User: What surface does this nanobody cover on its target, the probable nicotinate-nucleotide adenylyltransferase of Endomicrobium trichonymphae?

Target: MHKVAIFGGSFDPVHKSHIQIAKLAFKSLDLKKMIFVIAYTPPHKTKQYAYIEDRISMLKLATGNMQKTEISLYEAQKLETVYSYQTLDYFNSLYPEDEIYMVIGSDSLLDLPIWNNIDYMAGRYKFIVAKRHGFDEVNKNVKYLDRCVFIDKETEDISSTEIRRLVKEDYKKAVSMLNKKVYNYIIQNGLYK

Starting nanobody: QVQLQESGGGLVQAGGSLRLSCAASGSISSGYAMGWYRQAPGKEREFVAAIEYKGNADYADSVKGRFTISRDNAKNTVYLQMNSLKPEDTAVYYCAVENVLTDLVSYWGQGTQVTVSS

The two are predicted to dock like this:
């Protein structure tokens, strides 16, 4: 029995914290595979966000030196909101003999009880919890703690929203948050201007 | 379940101002941003503004300089100050809660109507 991790998001753009989380998950759990699931970007996020093709390219650039990684368009091809339990069920059907893990940040851990269909998900799947800088990941009152595997090193507190703003306003700060190849791609293609 | 309640919509003359509020029924952790989207009749829902727990804010180009987003973390409330309103700002405005790591909307409010008359 092997371990497969699902890391969902817009990756708009993918940044250092995303990659750091992925690397720490591989080290901590000896993963067979990590699948980056690119979310559908519905029309309500237009104008200030990269098209799916650019997000795929940036994610490939950021993960190109990492073995056992894959990019999935499962959610993007649905052209509608896909809940996390639907995505996990899909990958469970592809890897029926493997343990399925979902990557989450510790800064979101306390909100697990508010997720759609969380009791179903926590009964079937486990969570990899990445420690975000400045956030405590362990709390005795956290529901579903028995379904969580904690990464023991902090990751940087970087957001794609901050990067999208900083590309316009403070180039030097934006560059420090990105893989060099992803940064070059953003500049060469005029993204987030 | 977190519930989002918008308020402050209404009818206003062009050039006027409104302040929208959105209160969450439960505590929203620092892993979430709060924001506003809008949808005019016959158009797609579009991003207006969002603000992270730490105060990082982002705005659609069409509202920069006119709209200001803020949040009160102790009250789990986000505000949108809308100045210099134009008829094209007429829409239903939706509060949203977004996961910062994934950049995805987790929860939507039911919306509040803003109508700007010429």
């Amino acid at each position: 029995m092997h371990k497969v991790a699902i890391f969902g998001g817009s990756f708009d753009p993918v940044h250092k914290s995303h990659i750091q989380i992925a690397k720490l998950a591989f080290k901590s759990l000896d993963l067979k595979k990590m699948i980056f699931v690119i979310a559908y970007t519905p029309p309500h996020k237009t104008k200030q966000y990269a098209y799916i093709e650019d997000r795929i390219s940036m994610l490939k650039l950021a993960t190109g030196n990492m073995q056992k990684t894959e990019i999935s368009l499962y959610e993007a091809q649905k052209l509608e909101t896909v809940y996390s339990y639907q995505t996990l069920d899909y990958f469970n059907s592809l890897y029926p003999e493997d343990e399925i893990y979902m990557v989450i940040g510790s800064d979101s851990l306390l909100d697990l009880p508010i997720w759609n269909n969380i009791d179903y998900m926590a009964g079937r799947y486990k969570f990899i919890v990445a420690k975000r800088h400045g956030f405590d990941e362990v709390n005795k009152n956290v529901k579903y703690l028995d379904r969580c595997v904690f990464i023991d090193k902090e990751t940087e507190d970087i957001s794609s929203t901050e990067i999208r703003r900083l590309v316009k306003e403070d180039y030097k700060k934006a560059v420090s948050m990105l893989n060099k190849k992803v940064y070059n791609y953003i500049i060469q293609n005029g993204l987030y201007k | 379940q977190v519930q989002l309640q918008e308020s402050g919509g209404g009818l206003v003359q062009a050039g006027g101002s409104l302040r929208l509020s959105c209160a969450a029924s439960g505590s929203i952790s620092s892993g979430y941003a709060m924001g506003w989207y809008r949808q005019a009749p016959g158009k797609e829902r579009e991003f207006v503004a969002a603000i992270e727990y730490k105060g990082n804010a982002d705005y659609a180009d069409s509202v920069k300089g006119r709209f200001t987003i803020s949040r009160d973390n102790a009250k789990n409330t986000v505000y949108l100050q809308m100045n210099s309103l134009k008829p094209e700002d007429t829409a239903v405005y939706y509060c949203a809660v977004e996961n910062v790591l994934t950049d995805l909307v987790s929860y939507w409010g039911q919306g509040t109507q803003v109508t700007v008359s010429s």

Advisor: It covers a pocket lined by target F7, G9, H18 and I21, with D107 and D111 on one flank and S159, T161 and R164 on another. The nanobody's CDR3 reaches inside. Numbering runs sequentially along each chain, without an antibody scheme. All structures and binding effects here are computed, not measured in a laboratory.

User: What is the net effect on binding of Y32->K in CDR1?

Advisor: A predicted net gain, making this candidate the incumbent. Tyrosine rests against target S108 and D111, whereas lysine forms a salt bridge with D111 and a hydrogen bond to the D107 backbone. A slender polar side chain probably suits this acidic patch.

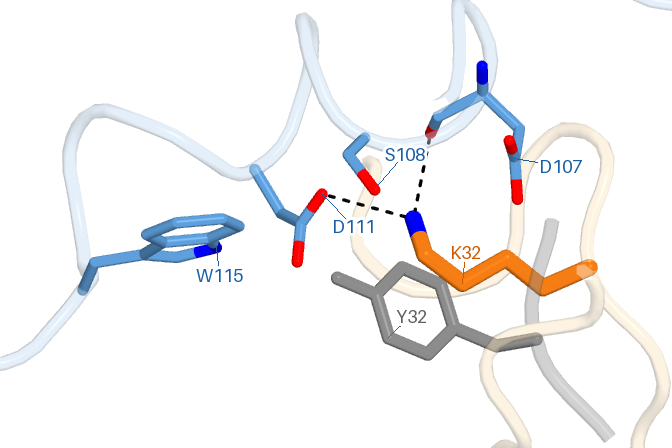
Y32->K beside target D107, S108, D111 and W115, with the old side chain gray, the new orange and target residues blue. These views use one predicted model apiece and draw its polar contacts as dashes; the text follows the consensus of the predictions, so the two can differ.

User: Is the K54->F variant, in CDR2, a weaker or stronger partner?

Advisor: Much weaker, the prediction suggests. Neither side chain holds a steady contact, so the cause is unclear, though binder K32 loses its bond to target D107.

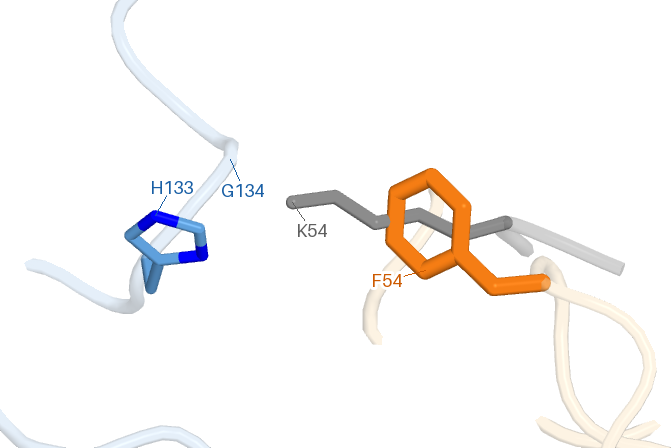
K54->F near target H133 and G134.

User: How would you categorise N99->F with T102->Q, in CDR3?

Advisor: Strongly affinity-reducing, as modelled. Phenylalanine trades a hydrogen bond to target S108 for packing against S108 and D111, and the pose shifts. Glutamine keeps threonine's contacts with target G9 and S10. The lost bond may matter, but neither change is isolated.

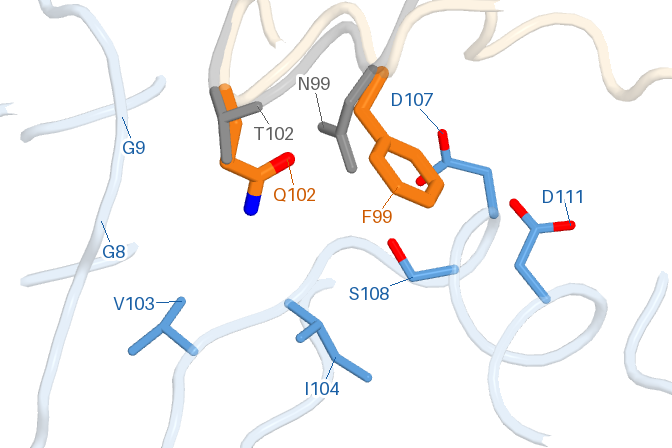
N99->F and T102->Q among target G8, G9, S108 and D111.

User: Which way does affinity move with D103->S and Y107->K, both in CDR3?

Advisor: Sharply downward, by prediction. Serine gives up aspartate's salt bridge with target R164 and hydrogen bond to T161. Lysine only grazes target I114, where tyrosine packs while also bonding to D111. Either loss could be responsible.

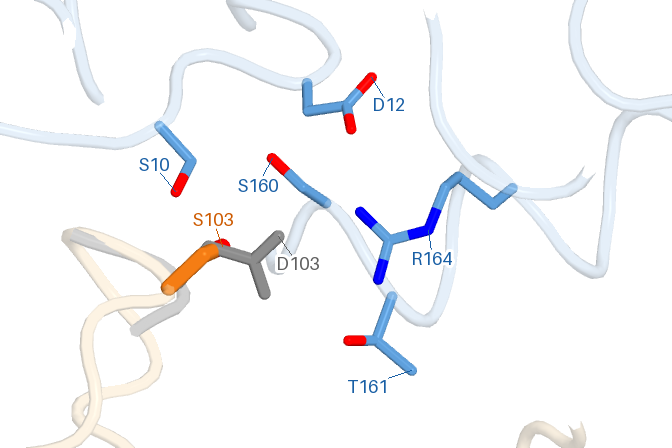
D103->S near target S10, T161 and R164.

User: Would K32->Y with D103->N be a gain or a loss?

Advisor: A large predicted loss. Tyrosine bonds to target W115 but cannot form the D111 salt bridge. Asparagine keeps the bond to target T161 but lacks the charge to pair with R164. Both flanks lose an ionic partner, so the blame cannot be assigned.

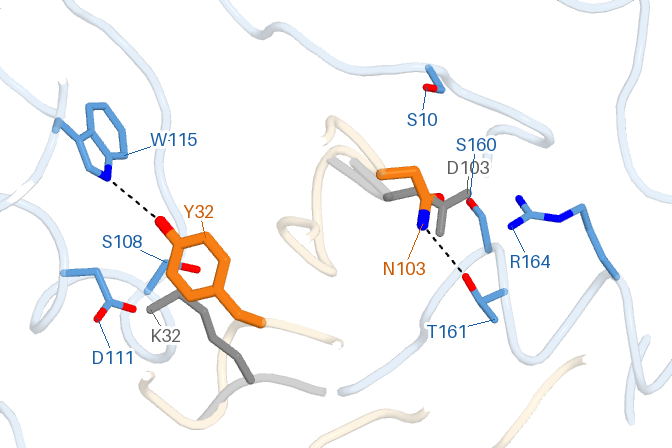
K32->Y and D103->N with target D111, W115, T161 and R164.

User: What is the net effect of K32->Y with L101->M?

Advisor: A large net loss in computed binding. Methionine keeps leucine's pocket contacts with target F7, I104 and H18, adding G105. Tyrosine hydrogen-bonds to target D107 and D111, without a salt bridge. Since tyrosine already trails lysine here, methionine need not be at fault.

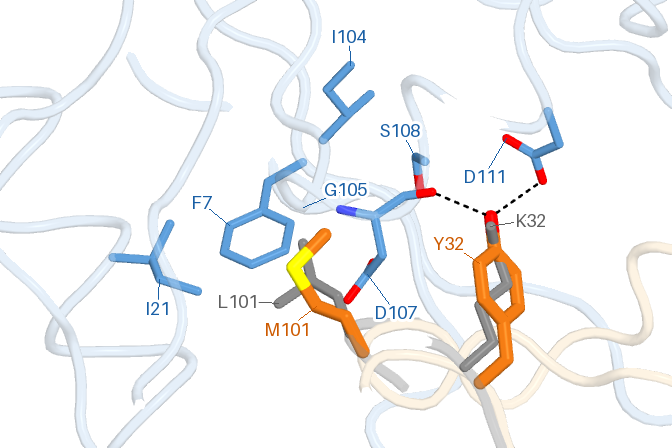
K32->Y and L101->M with target F7, I104, D107 and D111.

User: Does V105->I, in CDR3, make a weaker or stronger partner?

Advisor: Weaker, it appears from the model. Neither residue steadily touches the target. Binder S27 and I28 lose their packing on target L110 and D111, but the contacts don't show why.

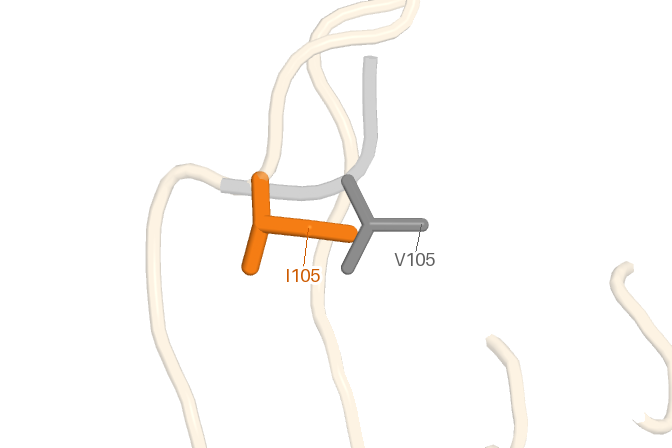
V105->I, with no target residue close enough to draw.

User: Categorise K32->R with E98->S.

Advisor: Predicted to be affinity-reducing. Arginine forms salt bridges with target D107 and D111, while serine drops glutamate's faint touch on T161. An added ionic contact evidently doesn't guarantee a better candidate.

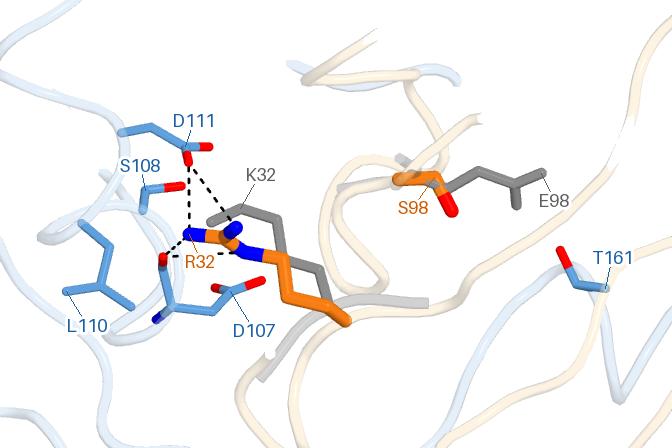
K32->R and E98->S with target D107, D111 and T161.

User: Which direction does affinity take with G31->T in CDR1?

Advisor: Downward, in the model. Glycine just brushes target D107 and F135. Threonine packs and hydrogen-bonds with D107, but binder K32 loses its bond to that residue's backbone. The added side chain may displace its neighbour.

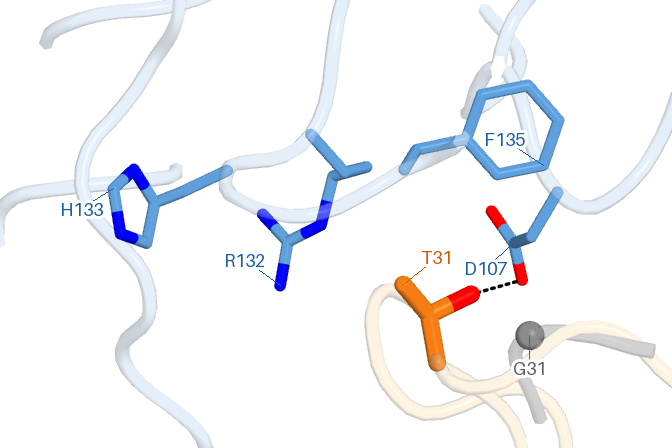
G31->T near target D107, R132 and F135.

User: Is K32->R alone a gain or a loss?

Advisor: A computed loss. Arginine keeps the salt bridge with target D111 but here misses the D107 backbone. The charge is unchanged, so its broader tip may fit less well than lysine's.

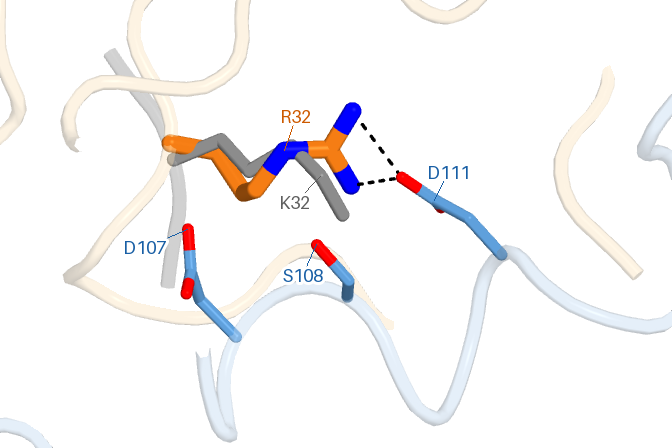
K32->R beside target D107, S108 and D111.

User: What is the net effect of E52->D with D58->E in CDR2?

Advisor: A net gain in predicted binding, and this candidate becomes the incumbent. Shortening residue 52 removes its close approach to the like-charged target E162. Lengthening residue 58 turns faint contacts into packing on target T161 and a salt bridge with R164. Both plausibly help, though their shares are unknown.

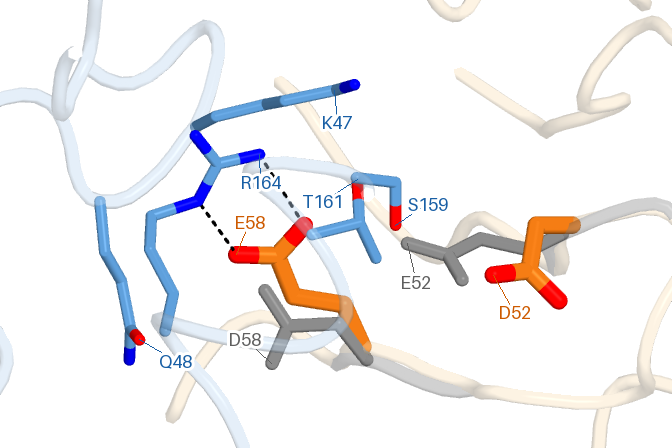
E52->D and D58->E near target S159, T161 and R164, with the old binder laid onto the new pose.

User: Is the variant with A33->T and E98->R a weaker or stronger partner?

Advisor: Stronger, the model indicates, so it takes over as incumbent. Arginine exchanges glutamate's salt bridge with target K47 for hydrogen bonds to Y49 and T161, despite lying near the positive R164. Threonine grazes target T161, where alanine has no steady contact, and binder E58 gains a bond to target Q48. The new polar network may explain the result, but neither change earns the credit alone.

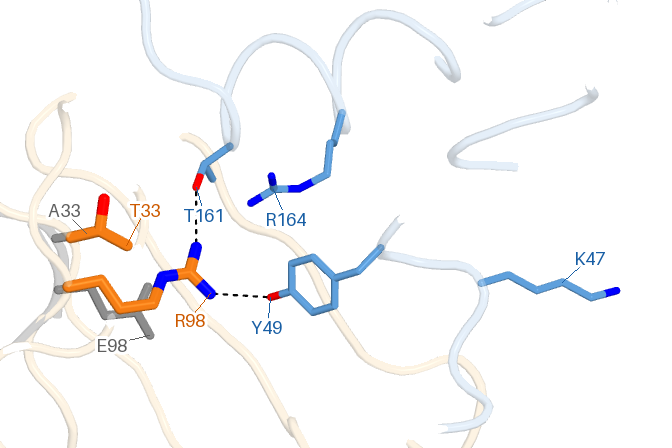
A33->T and E98->R with target K47, Y49, T161 and R164.

User: How do you categorise D103->S with L104->Y?

Advisor: Heavily affinity-reducing, by prediction. Tyrosine keeps leucine's packing on target A39 and adds hydrogen bonds to E75 and the G9 backbone. Serine again forfeits the salt bridge with target R164. That loss may outweigh the additions, or the ring itself may fit poorly.

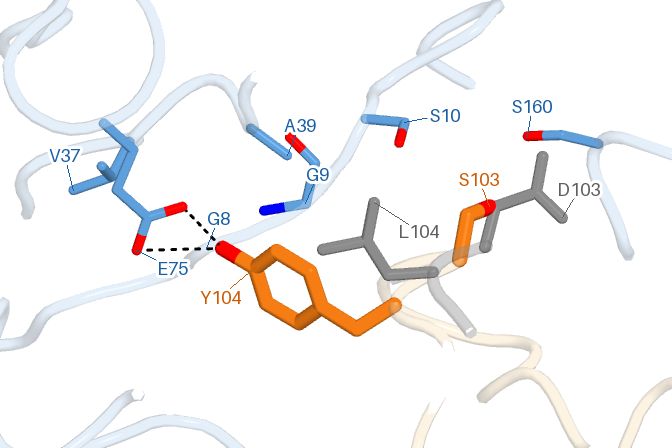
D103->S and L104->Y near target G9, S10, A39 and E75.

User: Where does affinity go with L101->I?

Advisor: Its predicted value stays about put, and the incumbent remains. Isoleucine keeps the packing on target F7 and I21 and the backbone bond to H18, swapping I104 for R132. The pocket seems to accept either similarly sized hydrophobic side chain.

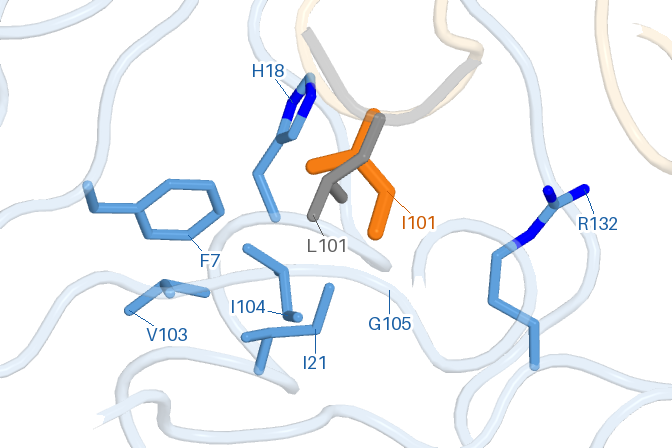
L101->I among target F7, H18, I21, I104 and R132.

User: Would T33->Q be a gain or a loss?

Advisor: A modelled loss. Glutamine turns a light touch on target T161 into a hydrogen bond, but binder G31 loses its bond to target R132, and K32 its salt bridge with target D107. The longer side chain may nudge CDR1 out of place.

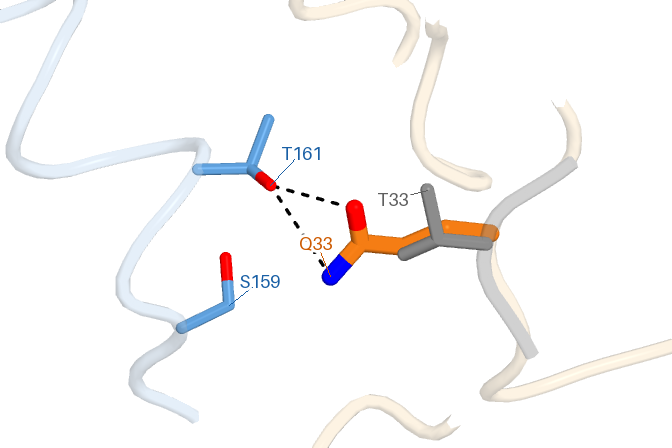
T33->Q beside target S159 and T161.

User: What is the net effect of L101->Y with D103->L?

Advisor: A large predicted net loss, with no reliable placement of the binder, so new contacts are unknown. Tyrosine may crowd the pocket that leucine fills by target F7 and I21, while leucine at 103 cannot form a salt bridge with target R164.

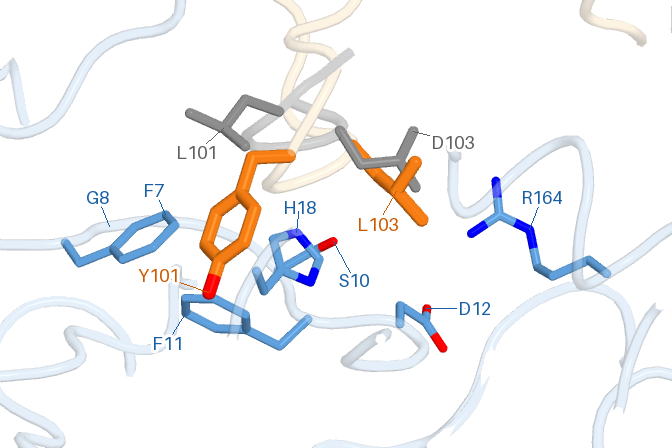
L101->Y and D103->L near target F7, H18 and R164, with the variant laid onto the earlier design's pose.

User: Does K32->Q give a weaker or stronger partner?

Advisor: Apparently neither, as computed, so the incumbent stays. Glutamine loses the salt bridges with target D107 and D111 but hydrogen-bonds to D107, while binder L104 gains packing on target G9 and S10. In this background, slimness and polarity may matter more than charge.

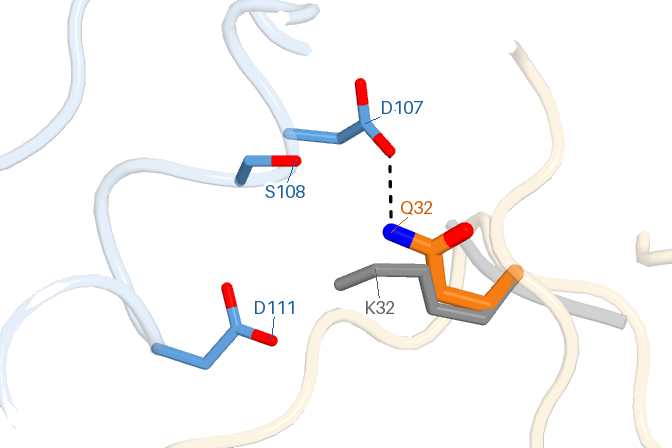
K32->Q beside target D107, S108 and D111.

User: Which candidate is best overall?

Advisor: The one carrying Y32->K, A33->T, E52->D, D58->E and E98->R. It is predicted to bind far better than the start, and its interface is modelled with confidence.

Final nanobody: QVQLQESGGGLVQAGGSLRLSCAASGSISSGKTMGWYRQAPGKEREFVAAIDYKGNAEYADSVKGRFTISRDNAKNTVYLQMNSLKPEDTAVYYCAVRNVLTDLVSYWGQGTQVTVSS

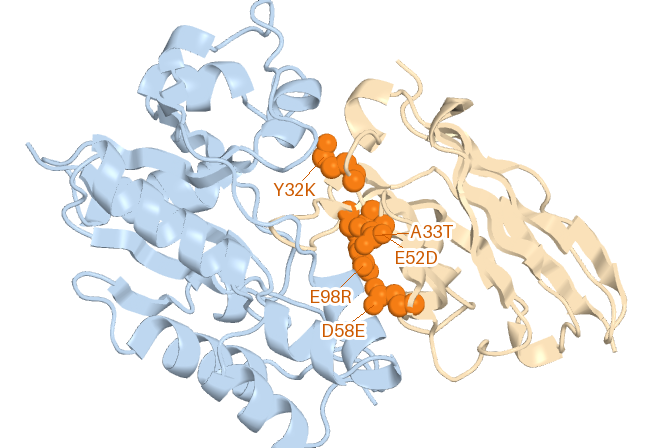
The whole final complex, with the target pale blue, the binder pale orange and side chains that differ from the start as orange spheres.

User: So what does this target want from a binder?

Advisor: The predictions favor leucine or isoleucine at binder 101, in the pocket by target F7 and I21, with the backbone of binder 102 bonded to target S10. Against target D107 and D111, they favor lysine or glutamine at binder 32, next to glycine at 31.

On the other flank, they favor acidic binder residues at 58 and 103 facing target R164, the shorter acid at 52, and arginine at 98 reaching target Y49 and T161, alongside threonine at 33. That evidence comes from paired changes, as does the case for keeping binder N99 against target S108 and binder Y107 against target D111 and I114.

They disfavor tyrosine or arginine at binder 32, threonine at 31, glutamine at 33, phenylalanine at 54 and isoleucine at 105. Every candidate lacking the acid at 103 fares far worse, though each carries another change. Avoid adding a contact at the expense of those its neighbours already make.